# Editing a minibinder against riboflavin kinase

The surface covered by this minibinder, on riboflavin kinase from a Rhodospirillaceae bacterium, was a patchwork of loops, helices and strands that mixed aromatic side chains with charged ones. The 66-residue binder met it with two helices and a C-terminal loop.

Target sequence: MQNKMLTGRITTGLGKAAGFMDVEWANQAFCDILGQLPFPGTVNVKLSSNEDMKVWSCIKSVPGQLIKPPDPNWCKSFVYKAEISGKIKAAIILPDVKDYPDDQMELIASENVRERLSLEDGDQVNIEIWVDGRLD

Starting binder: SNFKMSLDELADRLIAYAKKMHNSKKKKPLSPEEQKEFEELRKEFYADMKEKGLLGINLLLFQPLP

The predicted pose of the binder on its target:
């Protein structure tokens, strides 16, 4: 198991992740990953440097833990364990969809990350990511 | 046509379908009409999100359609 560090900036989405996290199969999958009930919402992070984007590309070359959806209407997702700002246990949820942006990450946690870390849009955040196996 | 459903409304309708299909007290298979609407909403939502550079920001884990 290797760990990698990234730096990105907090962004705001549509505020709809909490609604999807209330879908029972997804809620259970995220709870199993985190070991606790997920906080209803996600943290969106945009990478700005080419170096961080290259690191993220290398991480993605080794598939994370698989979340299989309950039926073909849903895509599978890969999960990478993470820690936000050296303090908050989290996980990156990466949907296996075409055209997912190379500079985007979406994270779940079991607490309100923005509140605990006093983060606003545009604020920089450090993310440590754990990867099983080899990164080439 | 000038009519276009907002991303906010598209997301809410997709979430409602996801709950209808999968939440234990209410789940049931979609009718053919509902499945067709769900697929049309997914196409419109995915295309609009992609056009706006917003893919990957709402944990919407549905299979995109071409």
């Amino acid at each position: 198991m290797q760990n990698k560090m990234l730096t990105g900036r907090i962004t705001t989405g549509l505020g709809k992740a909490a609604g999807f996290m209330d879908v029972e199969w997804a809620n259970q999958a995220f709870c199993d990953i985190l070991g606790q009930l997920p906080f209803p919402g996600t943290v969106n992070v945009k990478l700005s440097s080419n170096e961080d984007m290259k690191v993220w590309s290398c991480i993605k070359s080794v598939p994370g833990q698989l979340i299989k959806p309950p039926d073909p209407n849903w895509c599978k997702s890969f999960v990478y364990k993470a820690e936000i700002s050296g303090k908050i246990k989290a996980a990156i949820i990466l949907p296996d969809v075409k055209d997912y942006p190379d500079d985007q990450m979406e994270l779940i946690a079991s607490e309100n990350v923005r509140e605990r870390l006093s983060l606003e849009d545009g604020d920089q955040v450090n993310i440590e990511i754990w990867v099983d196996g080899r990164l080439d | 046509s000038n009519f276009k459903m907002s991303l906010d409304e598209l997301a809410d309708r997709l979430i409602a379908y996801a709950k209808k299909m999968h939440n234990s007290k209410k789940k049931k298979p979609l009718s053919p009409e509902e499945q067709k609407e769900f697929e049309e909403l997914r196409k419109e939502f995915y295309a609009d999100m992609k056009e706006k550079g917003l893919l990957g920001i709402n944990l919407l884990l549905f299979q995109p359609l071409p």

Each step edited the working design, the best one so far, and was judged against it. All structures and shifts in binding came from computation, and none was checked by experiment.

## Step 1: G56→H + L60→M

Predicted affinity fell with G56→H + L60→M, both in the C-terminal loop. H56 kept the backbone hydrogen bond to target Y100 and leaned on P101 and Q104. Where L60 had only grazed target F20, M60 packed against F20, W25, F30 and I67. Binder L7 and N58 lost their packing on target L14, although binder I57 gained it. Neither edit could be blamed alone, and both were dropped.

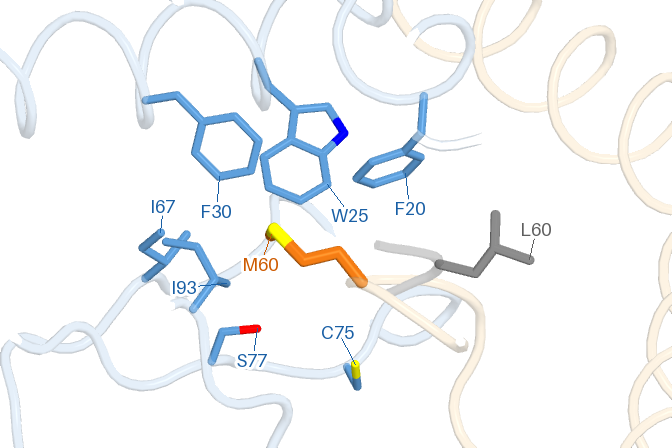
L60→M, with the old side chain gray, the new one orange and target residues, including F20, W25, F30 and I67, blue. Only one of the repeated predictions is pictured each time, with dashes for its possible hydrogen bonds; the discussion ignores those that don't recur across predictions.

## Step 2: G56→S

G56→S was disfavored by the calculation. The backbone hydrogen bond to target Y100 disappeared, as did the one from binder N58 to target E106. Glycine allows backbone shapes that other residues resist, which may explain why neither replacement here was retained.

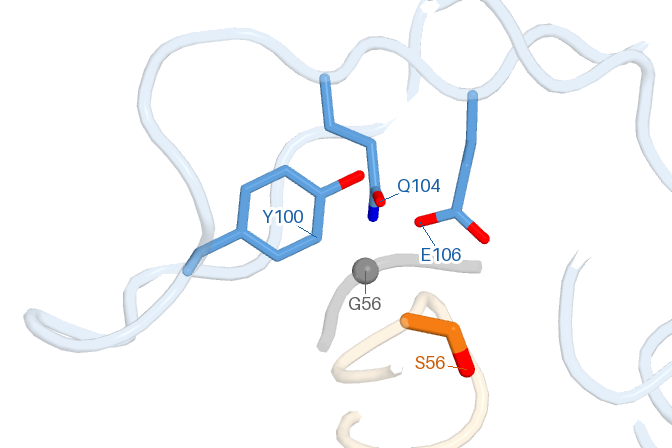
G56→S beside target Y100, Q104 and E106.

## Step 3: P64→I

P64→I, near the binder's C terminus, lowered predicted affinity. Proline had no lasting contact, whereas isoleucine reached target W74. Binder F62 lost that same tryptophan, however, and binder F38 lost target N73, suggesting that the new contact displaced more useful ones.

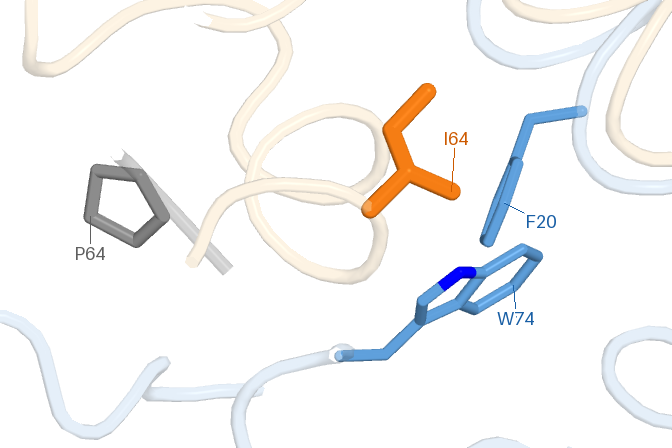
P64→I near target F20 and W74, with the old binder overlaid on the new pose.

## Step 4: L60→F

The loop edit L60→F left predicted affinity about the same. Leucine had brushed target F20, and phenylalanine merely brushed target P95, so the larger ring found no firm seat. Binder L61 gained packing on target W74, but the working design kept L60.

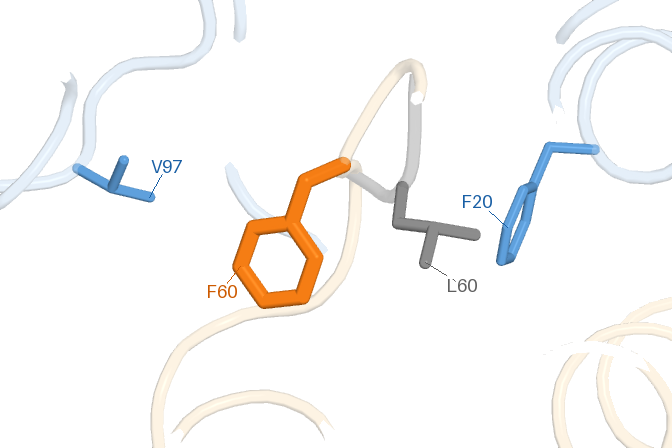
L60→F with target F20 and V97.

## Step 5: Q35→H

The calculation was indifferent to Q35→H in the second helix, and the edit was set aside. Glutamine had scarcely reached target N73 and histidine found no stable partner, so little seemed to be at stake.

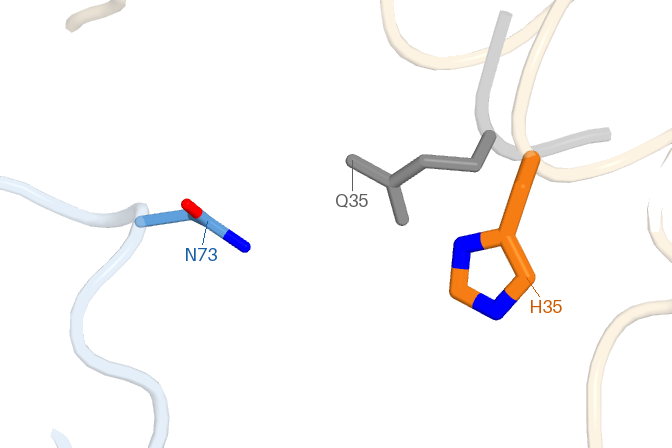
Q35→H near target N73.

## Step 6: L55→F + I57→Y

With L55→F + I57→Y in the loop, predicted affinity held level. F55 stayed on target D99 and exchanged P101 for V97 and Y100. Y57 kept target G13 and N44, added T12, K46 and Q104, and hydrogen-bonded to T11. The broader footprint brought no clear benefit, and the pair was not adopted.

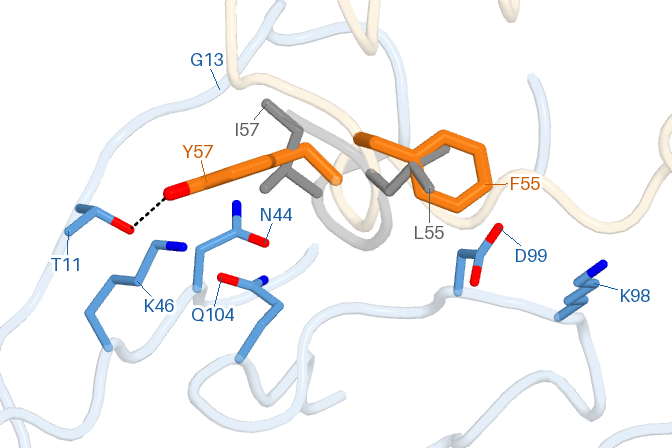
L55→F + I57→Y among target T11, G13, N44, K46, D99 and Q104.

## Step 7: A11→I + L55→H

The calculation disfavored A11→I + L55→H. In the first helix, I11 added target L14 to its contact with K16, while H55 left target D99 and P101 for L14 and Q104. Binder F45 lost target L14, and binder N58 lost its backbone bond to target E106. Crowding around that leucine was a possible cause.

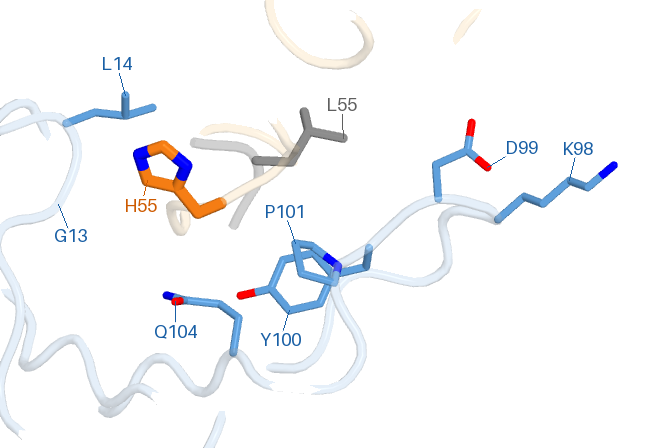
L55→H with target L14, D99, P101 and Q104.

## Step 8: F38→I + F45→Y

Predicted affinity dropped after F38→I + F45→Y in the second helix. F38 had rested against target N73 and W74, and F45 against target L14. Neither replacement held a contact, so the loss of either phenylalanine's packing could have been responsible.

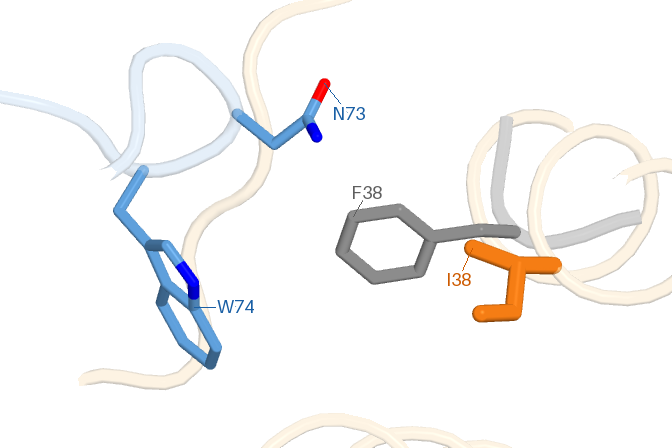
F38→I beside target N73 and W74.

## Step 9: A18→Q + I57→V

A18→Q + I57→V also reduced predicted affinity. V57 touched target G13 and N44 just as isoleucine had. In the first helix, Q18 kept target W74, added V23 and hydrogen-bonded to W25. Yet binder H22, F38 and F62 lost contacts with target D71, N73 and W74, respectively, perhaps because glutamine needed more room than alanine.

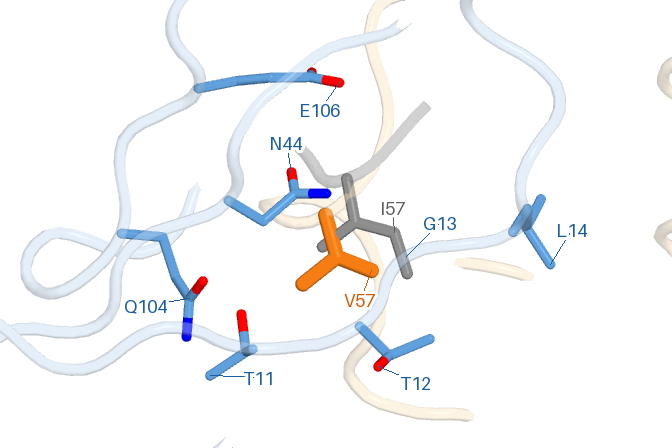
I57→V with target G13, L14, N44 and E106.

## Step 10: D12→W + R42→T

The helix edits D12→W + R42→T were disfavored by the calculation. Tryptophan gave up the salt bridge to target K16 and found nothing in return. Arginine had hydrogen-bonded to the backbone and side chain of target N73, which the much shorter threonine hardly reached. Either polar loss may have mattered.

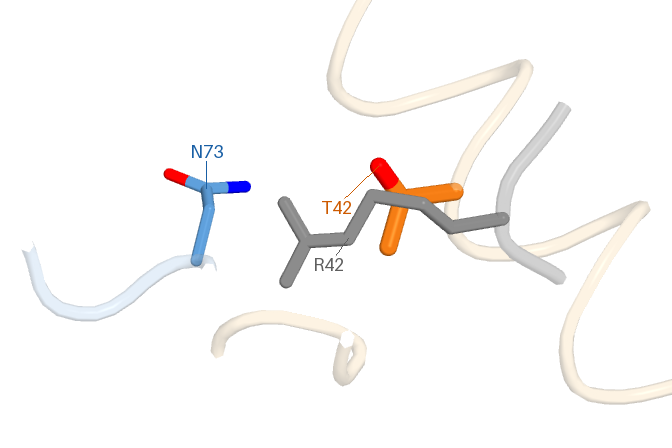
R42→T near target N73.

## Step 11: F62→L

Predicted affinity was essentially unchanged by F62→L, and F62 stayed. Both loop side chains lay against target W74, suggesting that this contact did not require an aromatic ring.

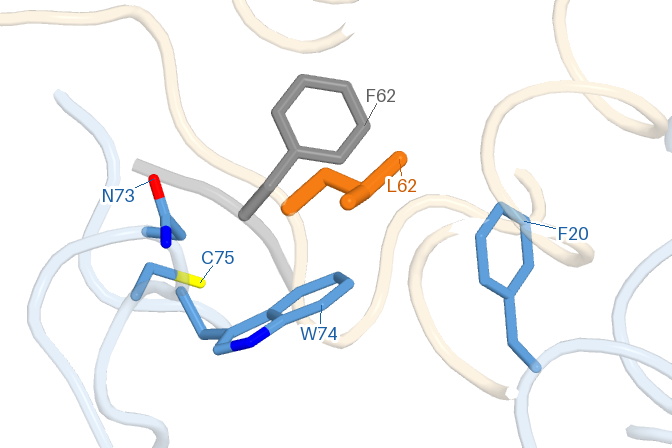
F62→L among target F20, N73, W74 and C75.

## Step 12: L55→F + N58→D

L55→F + N58→D came out neutral in the calculation and was not kept. F55 traded target P101 for V97. D58 preserved asparagine's hydrogen bonds to the backbone of target L14 and G15 and added bonds to the K16 backbone and N44. Backbone NH groups suit a carboxylate, but repulsion from nearby target E106 may have offset the gain.

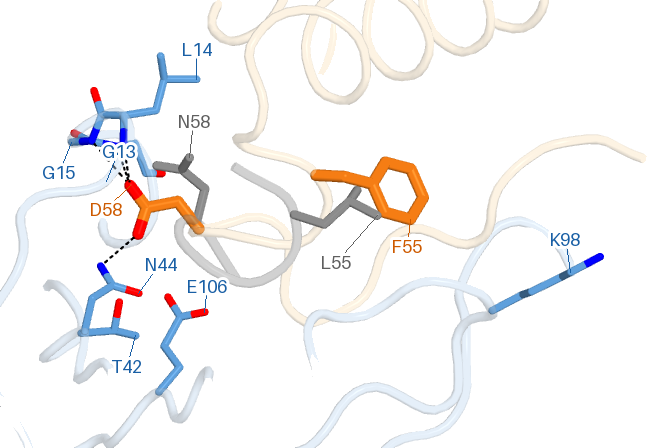
L55→F + N58→D with target L14, G15, K16, N44 and E106.

## Step 13: S24→A

S24→A, in the loop between the helices, made no appreciable difference to predicted affinity. Serine's hydrogen bonds to target E24 vanished, so they apparently contributed little, as can happen when water competes for the same groups. The working design retained serine.

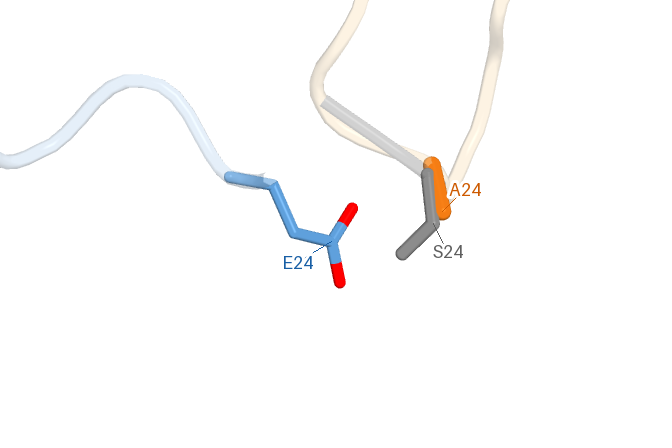
S24→A beside target E24.

## Step 14: P64→F

Predicted affinity fell with P64→F. Like isoleucine before it, phenylalanine gained target W74 while binder F62 lost it and binder F38 lost target N73. The bond from binder H22 to target D71 also broke. Both results suggested that a bulky hydrophobic residue here disturbed the packing around the tryptophan.

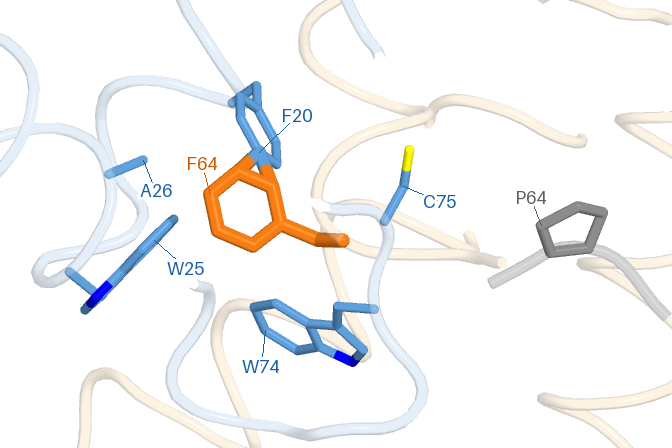
P64→F near target F20, W25, W74 and C75, with the old binder overlaid on the new pose.

## Step 15: H22→D

H22→D, in the first helix, was disfavored by the calculation. Histidine had nestled among target V23, W25, P70 and W74, hydrogen-bonding to D71 and W74. Aspartate held only target W25, and neighboring binder N23 lost its grip on target D22 and E24. A small anion probably made a poor substitute for a ring in this aromatic, acidic patch.

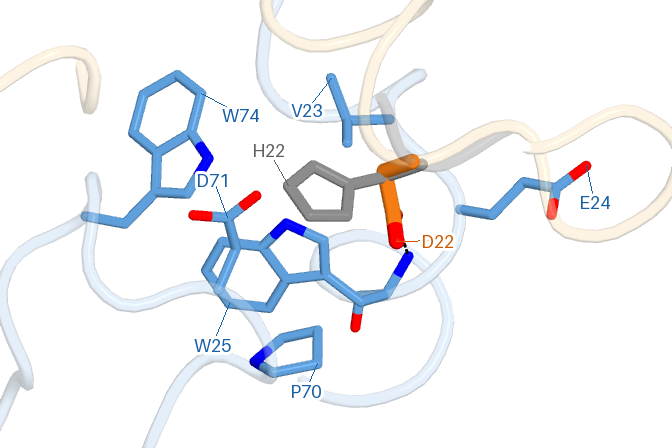
H22→D among target V23, E24, W25, P70, D71 and W74.

## Step 16: I57→T + F62→M

Predicted affinity rose with I57→T + F62→M, and both loop edits entered the working design. T57 maintained the packing on target G13 and N44 and added a hydrogen bond from its backbone to N44. Flexible M62 touched target F20 as well as W74. Binder Y46 gained target D99, while binder D8 lost its salt bridge to target K16. Neither edit was tried alone, so the credit could not be divided.

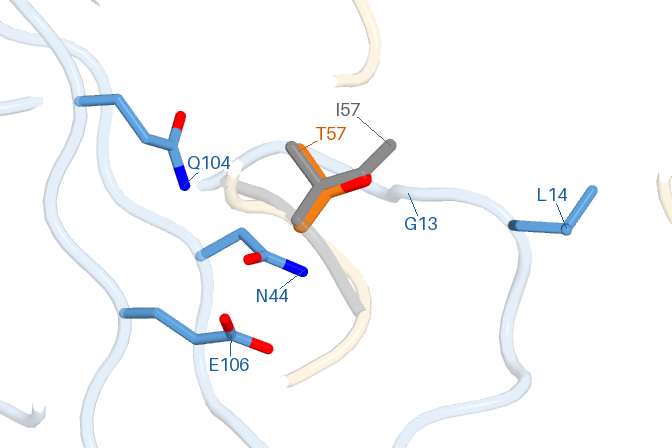
I57→T with target G13, L14, N44, Q104 and E106.

## Step 17: L60→F

Made alongside T57 and M62, L60→F was favored by the calculation and carried forward. In this background leucine already packed against target F20, and phenylalanine did so too. Binder A11, L54 and L59 gained target F20, G13 and I108, respectively, while some contacts with target E24 and D99 were lost. The same edit had been neutral in step 4, suggesting that the altered loop now placed the ring where it could pair with another aromatic.

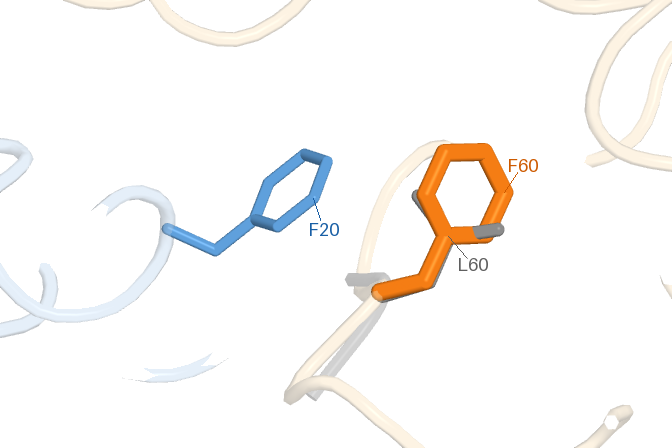
L60→F beside target F20.

## The resulting design

The best design overall carried I57→T + L60→F + F62→M. Its predicted affinity was far above that of the start, and its interface was modelled with confidence.

Final binder: SNFKMSLDELADRLIAYAKKMHNSKKKKPLSPEEQKEFEELRKEFYADMKEKGLLGTNLFLMQPLP

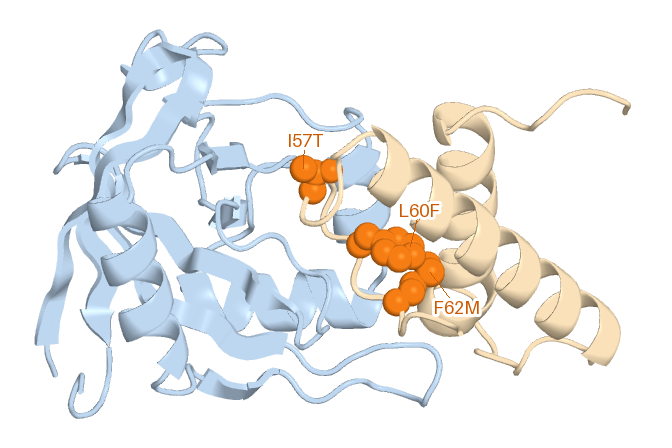
The whole complex, with the target pale blue, the binder pale orange and the side chains from I57→T, L60→F and F62→M as orange spheres.

## What this target wanted from a binder

The predictions favored a C-terminal loop that combined backbone hydrogen bonds with hydrophobic packing. Binder G56 bonded to target Y100, small polar T57 sat against target G13 and N44, and N58 engaged the target backbone from L14 to A17. Binder L59 lay among target F30, I93 and I108. An aromatic ring at binder position 60, facing target F20, was favored only in the company of T57 and M62, whose flexible side chain spanned target F20 and W74.

On the helices, the predictions favored keeping the H22 ring near target W25 and W74. Paired edits gave less direct support for small residues at binder positions 11 and 18, phenylalanines at 38 and 45, acidic D12 opposite target K16, and long, polar R42 at target N73.

The changes to avoid, by the same predictions, were replacing binder G56, putting aspartate at position 22 and adding hydrophobic bulk at position 64. Extra contacts alone were a poor guide to predicted affinity, especially when they came at the expense of existing ones around target N73 and W74.